# Designing a minibinder for a Natrinema DUF7344 protein

The target is a DUF7344 domain-containing protein from Natrinema.

Target sequence: MRQPHSTHLETDTVFAILSNPTDRSVVRYLCTVRETTVRELARQIATSERNDAPSEAGPTARPAVVTALHHNHLPRLDTHAVVSYDDSADNVTRGANFEEIEAFVEPLEARHVE

Starting binder: MSKKEKIIEALEELGGSNKKPIRKFIKSLRDDAENNGLSEDEFLDILLSILELFVEFQKKKKKKEKSQ

The two are predicted to dock like this:
């Protein structure tokens, strides 16, 4: 196999990613930054639970969310090239297919705007 | 057939032979809409927007192949 992943996302892969709130949150945060860490992602997911309510200091990263990102969400997103995940460096960046899924996240975020 | 059923059927057609990811996606959106107090009509508007994006996405793929 020349490539470990497709150069384009398949439709069912997009649906699988968008069906998962944690995966959606990862993609959404990477729309605002180009590079982050697993710990920062976990913090951002906790902060944006209901309404993205700002606070003077965000909550600490939940250990269960960090574990799920490390073992479930980030490896899957990396497999599809949505993110580039380096477990040893605790580093998450946009993958080659990030732009393809980015287009679908925007309407989901607009639900509260009407 | 209701409008909701037609939109869901169209989305499932786009998913091909494996319907599980689409069904999980629709369930996730319904749960999210319920948690945010959205109406059924607002939920259907979101589903329709997603359907249109997938249709446009597939059109771009076909257009690219043709221009090659």
């Amino acid at each position: 196999m020349r490539q470990p992943h497709s150069t384009h996302l398949e439709t069912d892969t997009v649906f699988a990613i968008l069906s998962n709130p944690t995966d959606r949150s990862v993609v959404r945060y990477l729309c605002t930054v180009r590079e982050t860490t697993v710990r920062e992602l976990a913090r951002q997911i906790a902060t944006s639970e209901r309404n993205d309510a700002p606070s003077e200091a965000g909550p600490t990263a939940r250990p269960a969310v960090v574990t799920a990102l490390h073992h479930n969400h980030l490896p899957r997103l990396d497999t599809h090239a949505v993110v580039s995940y380096d477990d040893s460096a605790d580093n998450v960046t946009r993958g080659a297919n990030f732009e393809e899924i980015e287009a679908f996240v925007e309407p989901l975020e607009a639900r509260h705007v009407e | 057939m209701s409008k909701k059923e037609k939109i869901i059927e169209a989305l499932e057609e786009l998913g091909g032979s494996n319907k599980k990811p689409i069904r999980k996606f629709i369930k996730s959106l319904r749960d999210d809409a319920e948690n945010n107090g959205l109406s059924e009509d607002e939920f259907l508007d979101i589903l329709l927007s997603i359907l249109e994006l997938f249709v446009e996405f597939q059109k771009k793929k076909k257009k690219k192949e043709k221009s090659q």

Every structure and outcome described here is a computed prediction, with no measurement behind it.

## Trial 1: E42D

E42D, in the binder's third helix, is predicted to be neutral. The change shortens the side chain but keeps its negative charge, and neither version makes a lasting contact with the target. The starting design remains the current lead.

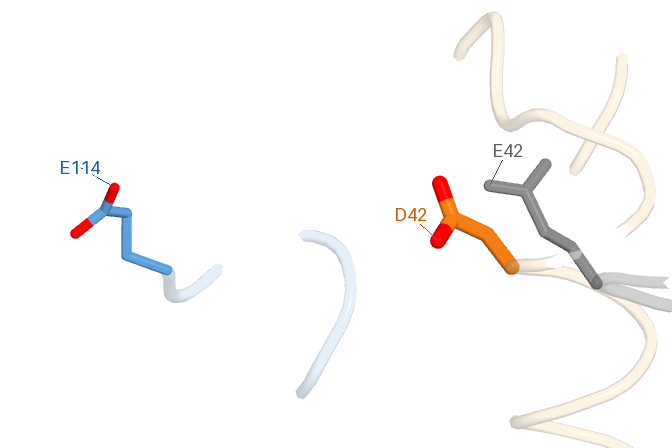
E42D near target Glu114, with the old side chain in gray, the new one in orange and the target in blue. Throughout, dashed lines are the polar contacts of just the one model drawn; only those that persist from model to model count as bonds in the text.

## Trial 2: K61R

With K61R, farther along the third helix, the design scores about level with the current lead. Lysine and arginine are both long and positively charged, and both rest against target His8. Lys61 stays.

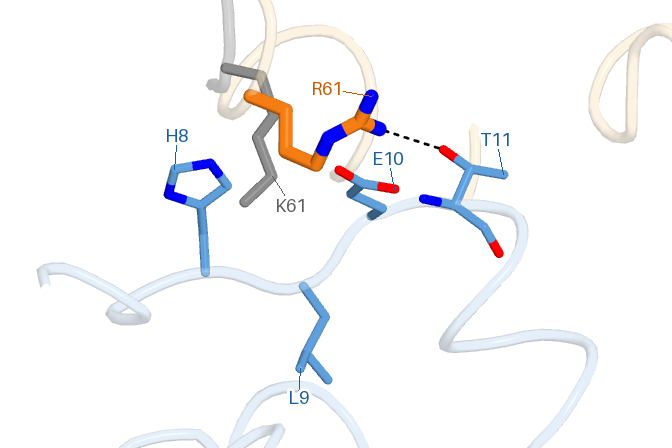
K61R with target His8, Leu9, Glu10 and Thr11, the old binder overlaid on the new pose.

## Trial 3: G15M

G15M, in the loop after the binder's first helix, is predicted to be neutral and is not kept. Glycine only grazes target Asp12 and Phe15. Methionine offers much more hydrophobic surface, but its modelled position is too uncertain to assign it contacts.

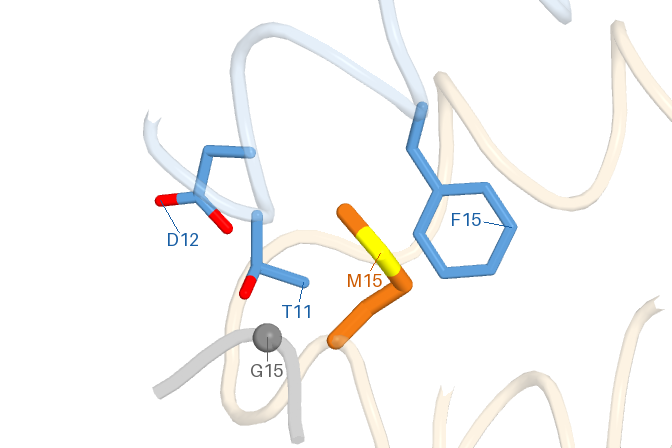
G15M beside target Thr11, Asp12 and Phe15.

## Trial 4: N18L

N18L, in the same loop, scores far above the current lead. The asparagine has no consistent partner on the target, whereas the leucine lies against target Thr11 and Asp12. A nonpolar side chain here probably extends the interface by covering the carbon-bearing parts of those residues.

Contacts shift elsewhere too, and may contribute. Binder Phe25 gains a backbone hydrogen bond to target Ser19, and binder Leu51 meets target Phe15, while binder Leu29 and Lys61 leave target Leu108 and His8, respectively. N18L is carried forward.

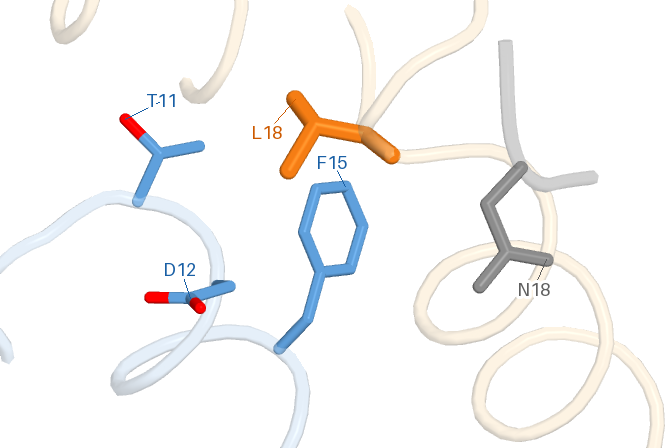
N18L with target Thr11, Asp12 and Phe15, the old binder overlaid on the new pose.

## Trial 5: K61A

K61A scores about the same as the current lead, in which binder Lys61 now forms a hydrogen bond to the backbone of target Leu9 and a salt bridge with target Glu10. Alanine gives up both and merely brushes target His8. These polar contacts may be worth little because water competes for the same groups. The change is not kept.

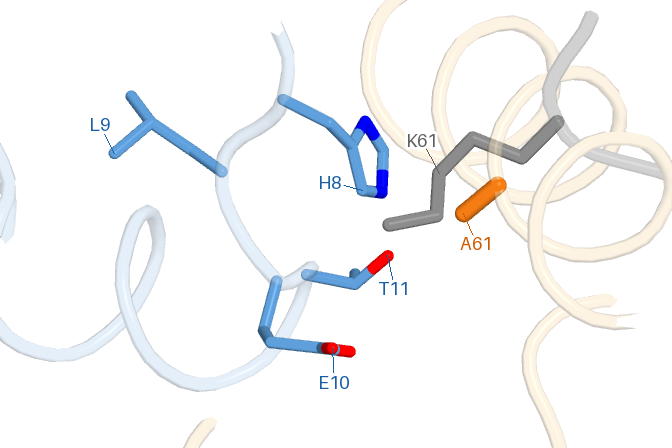
K61A alongside target His8, Leu9, Glu10 and Thr11.

## Trial 6: I50M

I50M, in the third helix, is predicted to be beneficial. Isoleucine touches target Pro107 and Leu108; methionine keeps both and also reaches target Phe104. Its longer, unbranched chain seems better able to follow this hydrophobic surface. Meanwhile, binder Lys64 picks up target His8, and binder Phe54 loses target Thr11. The current lead now carries N18L and I50M.

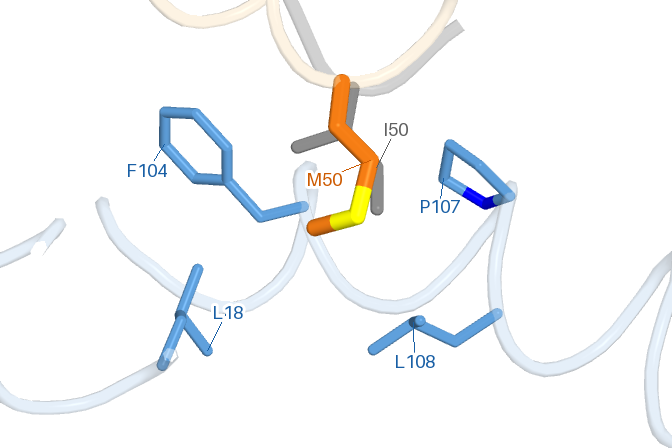
I50M among target Leu18, Phe104, Pro107 and Leu108.

## Trial 7: L53M

One helical turn along, L53M scores below the current lead. Methionine retains leucine's contacts with target Phe104 and Pro107 and adds target Ala103. However, binder Met50 loses target Phe104, and binder Leu18 loses target Phe15. The more compact, less flexible leucine may simply fit this spot better, and it stays.

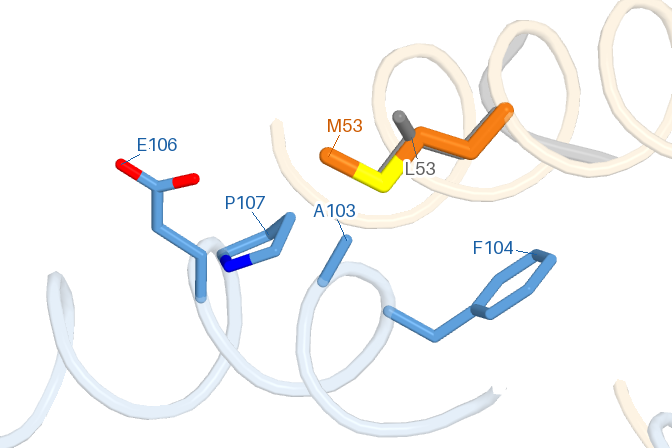
L53M with target Ala103, Phe104, Glu106 and Pro107.

## Trial 8: F54L

F54L is predicted to be strongly deleterious. From the binder's third helix, Phe54 nestles among target Val14, Phe15, Leu18 and Phe104. Leucine keeps the others but falls short of target Leu18, which suggests that it underfills this hydrophobic patch. Binder Met50 picks up that residue without rescuing the design, and binder Leu18 loses target Thr11. Phe54 is retained.

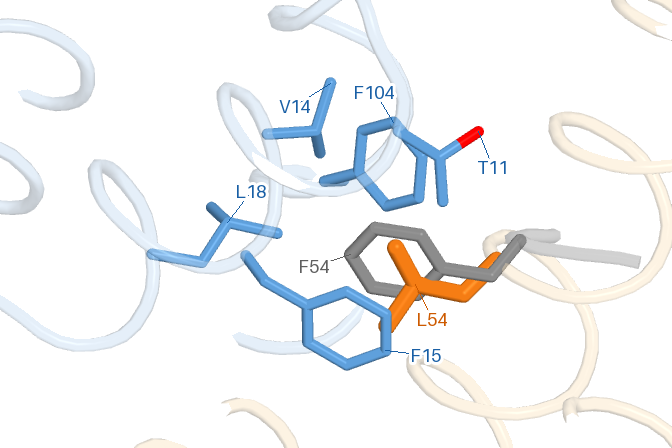
F54L amid target Thr11, Val14, Phe15, Leu18 and Phe104.

## Trial 9: L51H

L51H, also in the third helix, scores far below the current lead and is dropped. Leucine sits against target Phe15, while the more polar histidine finds no stable target contact. Binder Pro21 loses Phe15 as well, and binder Phe54 trades target Leu18 for Thr11. The likely cost is a disrupted hydrophobic cluster around the target's Phe15 ring.

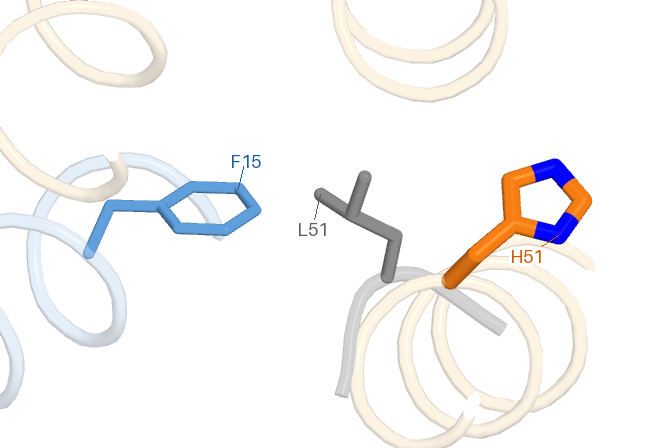
L51H next to target Phe15.

## Trial 10: K61D

The charge reversal K61D is predicted to be neutral. Aspartate loses lysine's bonds to target Leu9 and Glu10 and only skims target Thr11, which also loses contact with binder Leu18. Lys61 stays, although with arginine, alanine and aspartate all tolerated, neither its length nor its charge appears important.

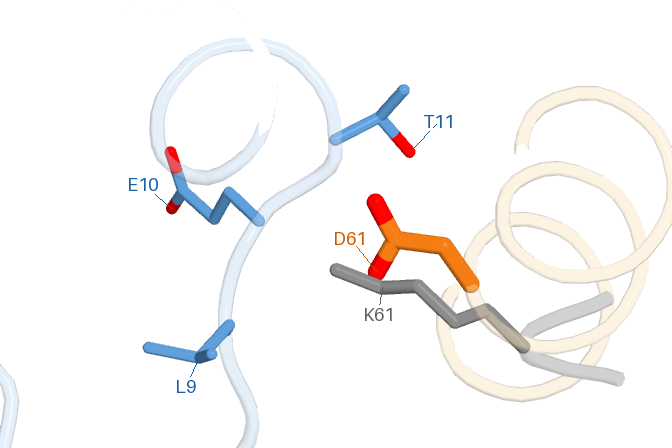
K61D near target Leu9, Glu10 and Thr11.

## Trial 11: Q58A

Q58A, in the third helix, scores on a par with the current lead. Glutamine leans on target Thr11, which alanine hardly reaches, and the salt bridge from binder Lys61 to target Glu10 also disappears. Both contacts look dispensable, but the change brings no gain and is not kept.

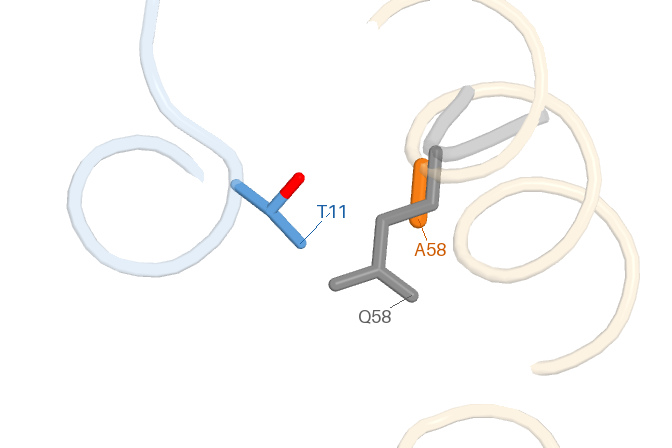
Q58A beside target Thr11.

## Trial 12: M50Y

M50Y is predicted to be deleterious. Tyrosine keeps target Phe104 and Leu108, reaches target Leu18 and hydrogen-bonds to the Phe104 backbone, but gives up target Pro107. A rigid ring may suit this surface less well than a pliable chain, and the new bond may not repay the cost of taking a hydroxyl out of water. Met50 remains.

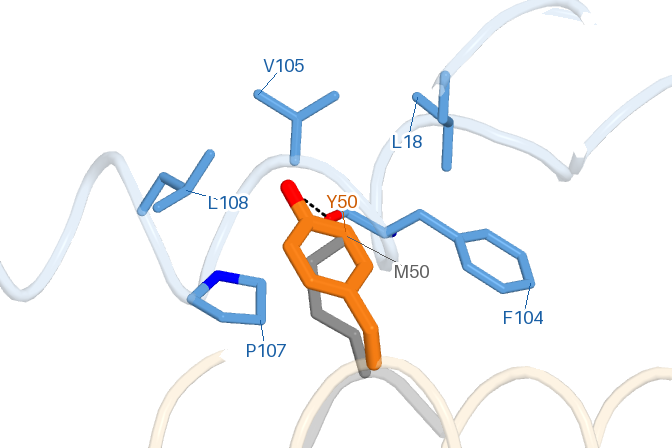
M50Y with target Leu18, Phe104, Val105, Pro107 and Leu108.

## Trial 13: F54W

With F54W, the design scores far below the current lead. Tryptophan still touches target Val14, Phe15 and Phe104 and adds a hydrogen bond to target Thr11, yet it misses target Leu18.

Elsewhere, binder Leu29 gains target Leu108, but binder Pro21 leaves target Phe15, binder Phe57 leaves target Leu9, and the backbone bond from binder Phe25 to target Ser19 breaks. Such scattered losses suggest that the larger ring pushes the surfaces out of alignment. Phe54 stays.

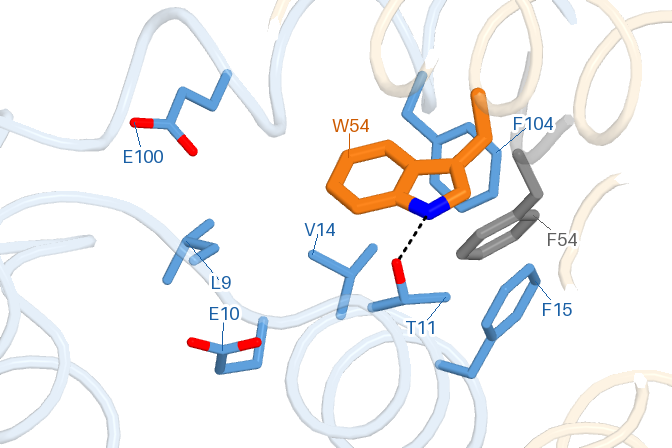
F54W with nearby target residues, including Thr11, Val14, Phe15 and Phe104.

## Trial 14: F57N

F57N, in the third helix, scores below the current lead and is set aside. Phenylalanine spans target Leu9, Thr11, Val14 and Phe104, whereas the small, polar asparagine reaches only Phe104. Binder Met50 and Lys64 also lose target Phe104 and His8, respectively, and binder Phe54 swaps target Leu18 for Thr11. Reduced hydrophobic coverage is the probable cause.

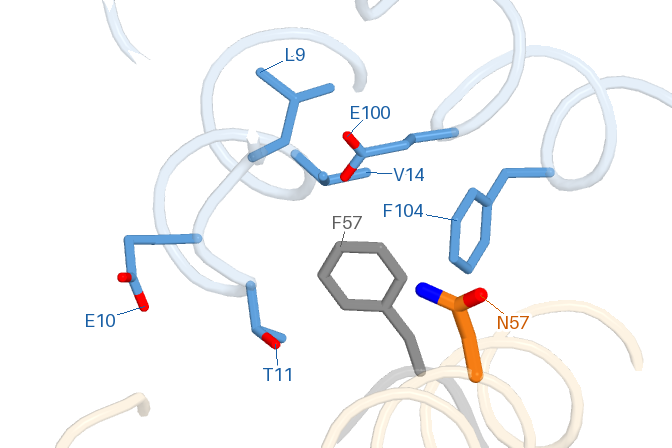
F57N with nearby target residues, including Leu9, Thr11, Val14 and Phe104.

## Trial 15: K64R

K64R, near the binder's C-terminus, is predicted to be beneficial. Both side chains lie against target His8 and hydrogen-bond to it, so the local contacts do not explain the gain. Arginine's flat guanidinium group may sit better against the histidine ring, and a new hydrogen bond from binder Gln58 to target Thr11 could help. K64R joins N18L and I50M in the current lead.

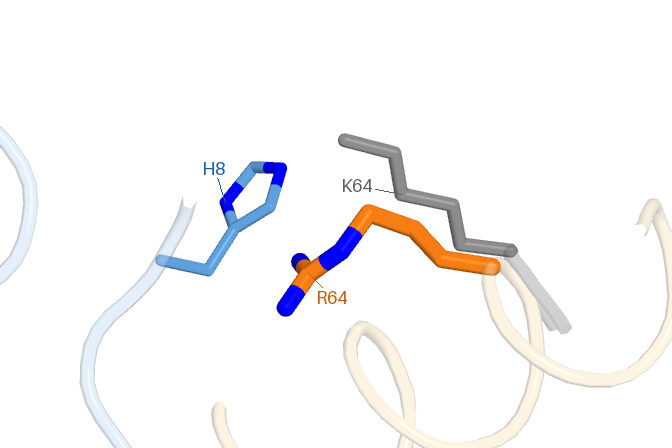
K64R beside target His8.

## Trial 16: L53M

Tried again with Arg64 in place, L53M scores below the current lead. Methionine once more adds target Ala103 to Phe104 and Pro107, this time with no losses elsewhere. The contacts do not account for the drop, and the losses in trial 7 are probably not the whole explanation there either. Leu53 is kept.

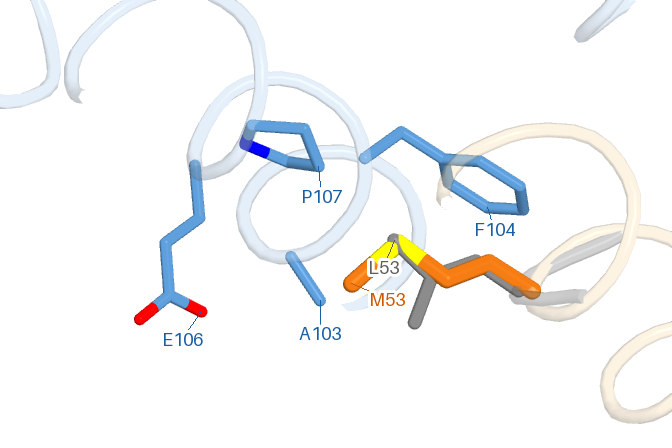
L53M alongside target Ala103, Phe104, Glu106 and Pro107.

## Trial 17: F54L

Repeated on the current lead, F54L is predicted to be strongly deleterious. Contact with target Leu18 again passes from binder position 54 to Met50. This time binder Gln58 also loses its hold on target Thr11, and binder Asp32 loses its salt bridge with target Arg111. Since these side effects differ from trial 8, the missing ring is the likelier cause. Phe54 remains.

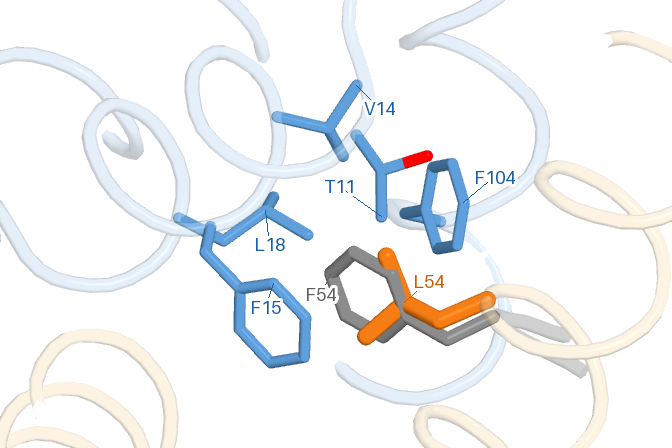
F54L with target Thr11, Val14, Phe15, Leu18 and Phe104.

## Trial 18: N35R

N35R, in the second helix, scores about even with the current lead and is not adopted. Neither side chain engages the target consistently. The salt bridge between binder Asp32 and target Arg111 is lost at no apparent cost, suggesting that it contributes little.

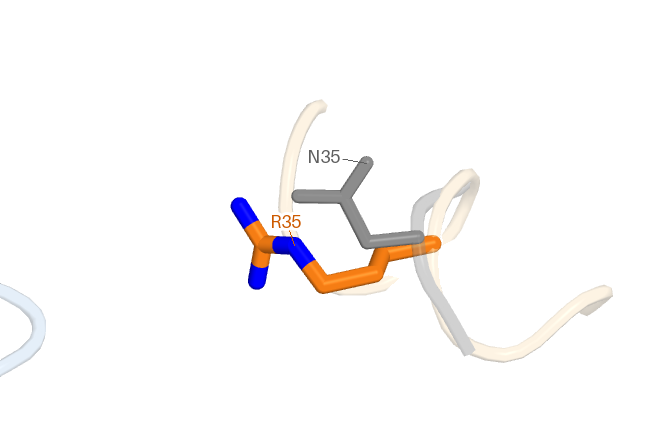
N35R, with no target residue close enough to be drawn.

## Trial 19: I22W

I22W, early in the second helix, scores far below the current lead. Isoleucine fits against target Phe15, but tryptophan scarcely makes contact, perhaps because it is too bulky for the space. Binder Phe25 gains a contact with target Ser19, while binder Gln58 loses its hydrogen bond to target Thr11. Ile22 stays.

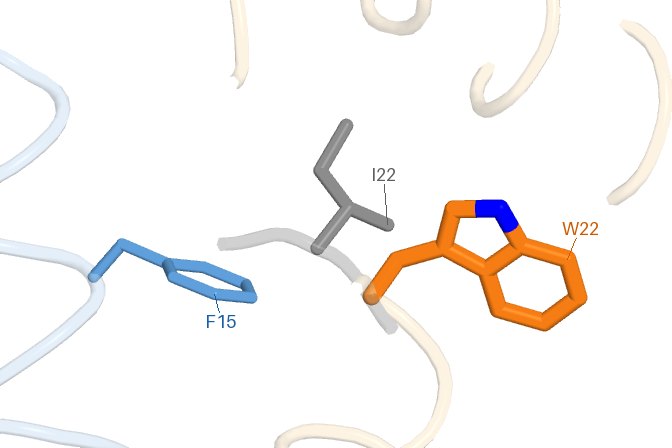
I22W next to target Phe15.

## The final design: N18L, I50M and K64R

The best design combines N18L, I50M and K64R. It scores far above the starting binder, and its interface is predicted with confidence.

Final binder: MSKKEKIIEALEELGGSLKKPIRKFIKSLRDDAENNGLSEDEFLDILLSMLELFVEFQKKKKKREKSQ

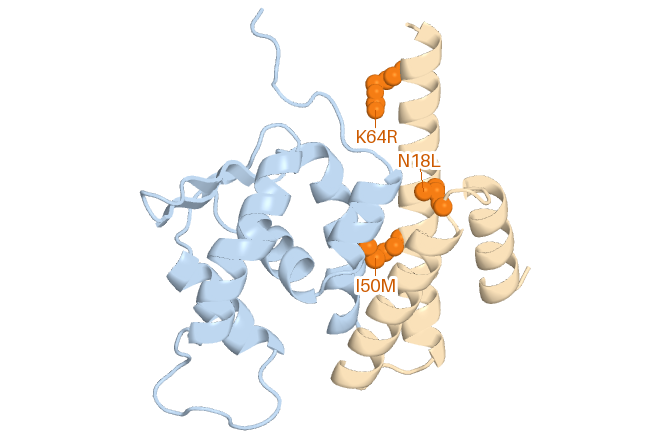
The whole final complex, with the target in pale blue, the binder in pale orange and the side chains changed by N18L, I50M and K64R as orange spheres.

## What this target wants from a binder

The predictions favor a closely fitted hydrophobic face over target Val14, Phe15, Leu18, Phe104, Pro107 and Leu108. On the binder, that means phenylalanine at 54, where both smaller leucine and larger tryptophan score far lower. Binder Ile22 and Leu51 flank target Phe15, as do the untested Pro21 and Phe25. Binder position 50 does best with methionine, 53 prefers leucine to methionine, and 57 prefers phenylalanine to asparagine.

Toward the target's N-terminus, the predictions favor leucine at binder position 18, covering target Thr11, Asp12 and Phe15, and arginine at 64, against target His8. Binder positions 15, 35, 42, 58 and 61 are indifferent to the changes tried.

The changes to avoid, by these predictions, are bulkier rings at binder positions 22, 50 and 54, a smaller side chain at 54, and polar replacements at 51 and 57. The shape of the hydrophobic face appears to matter more than an extra hydrogen bond or salt bridge.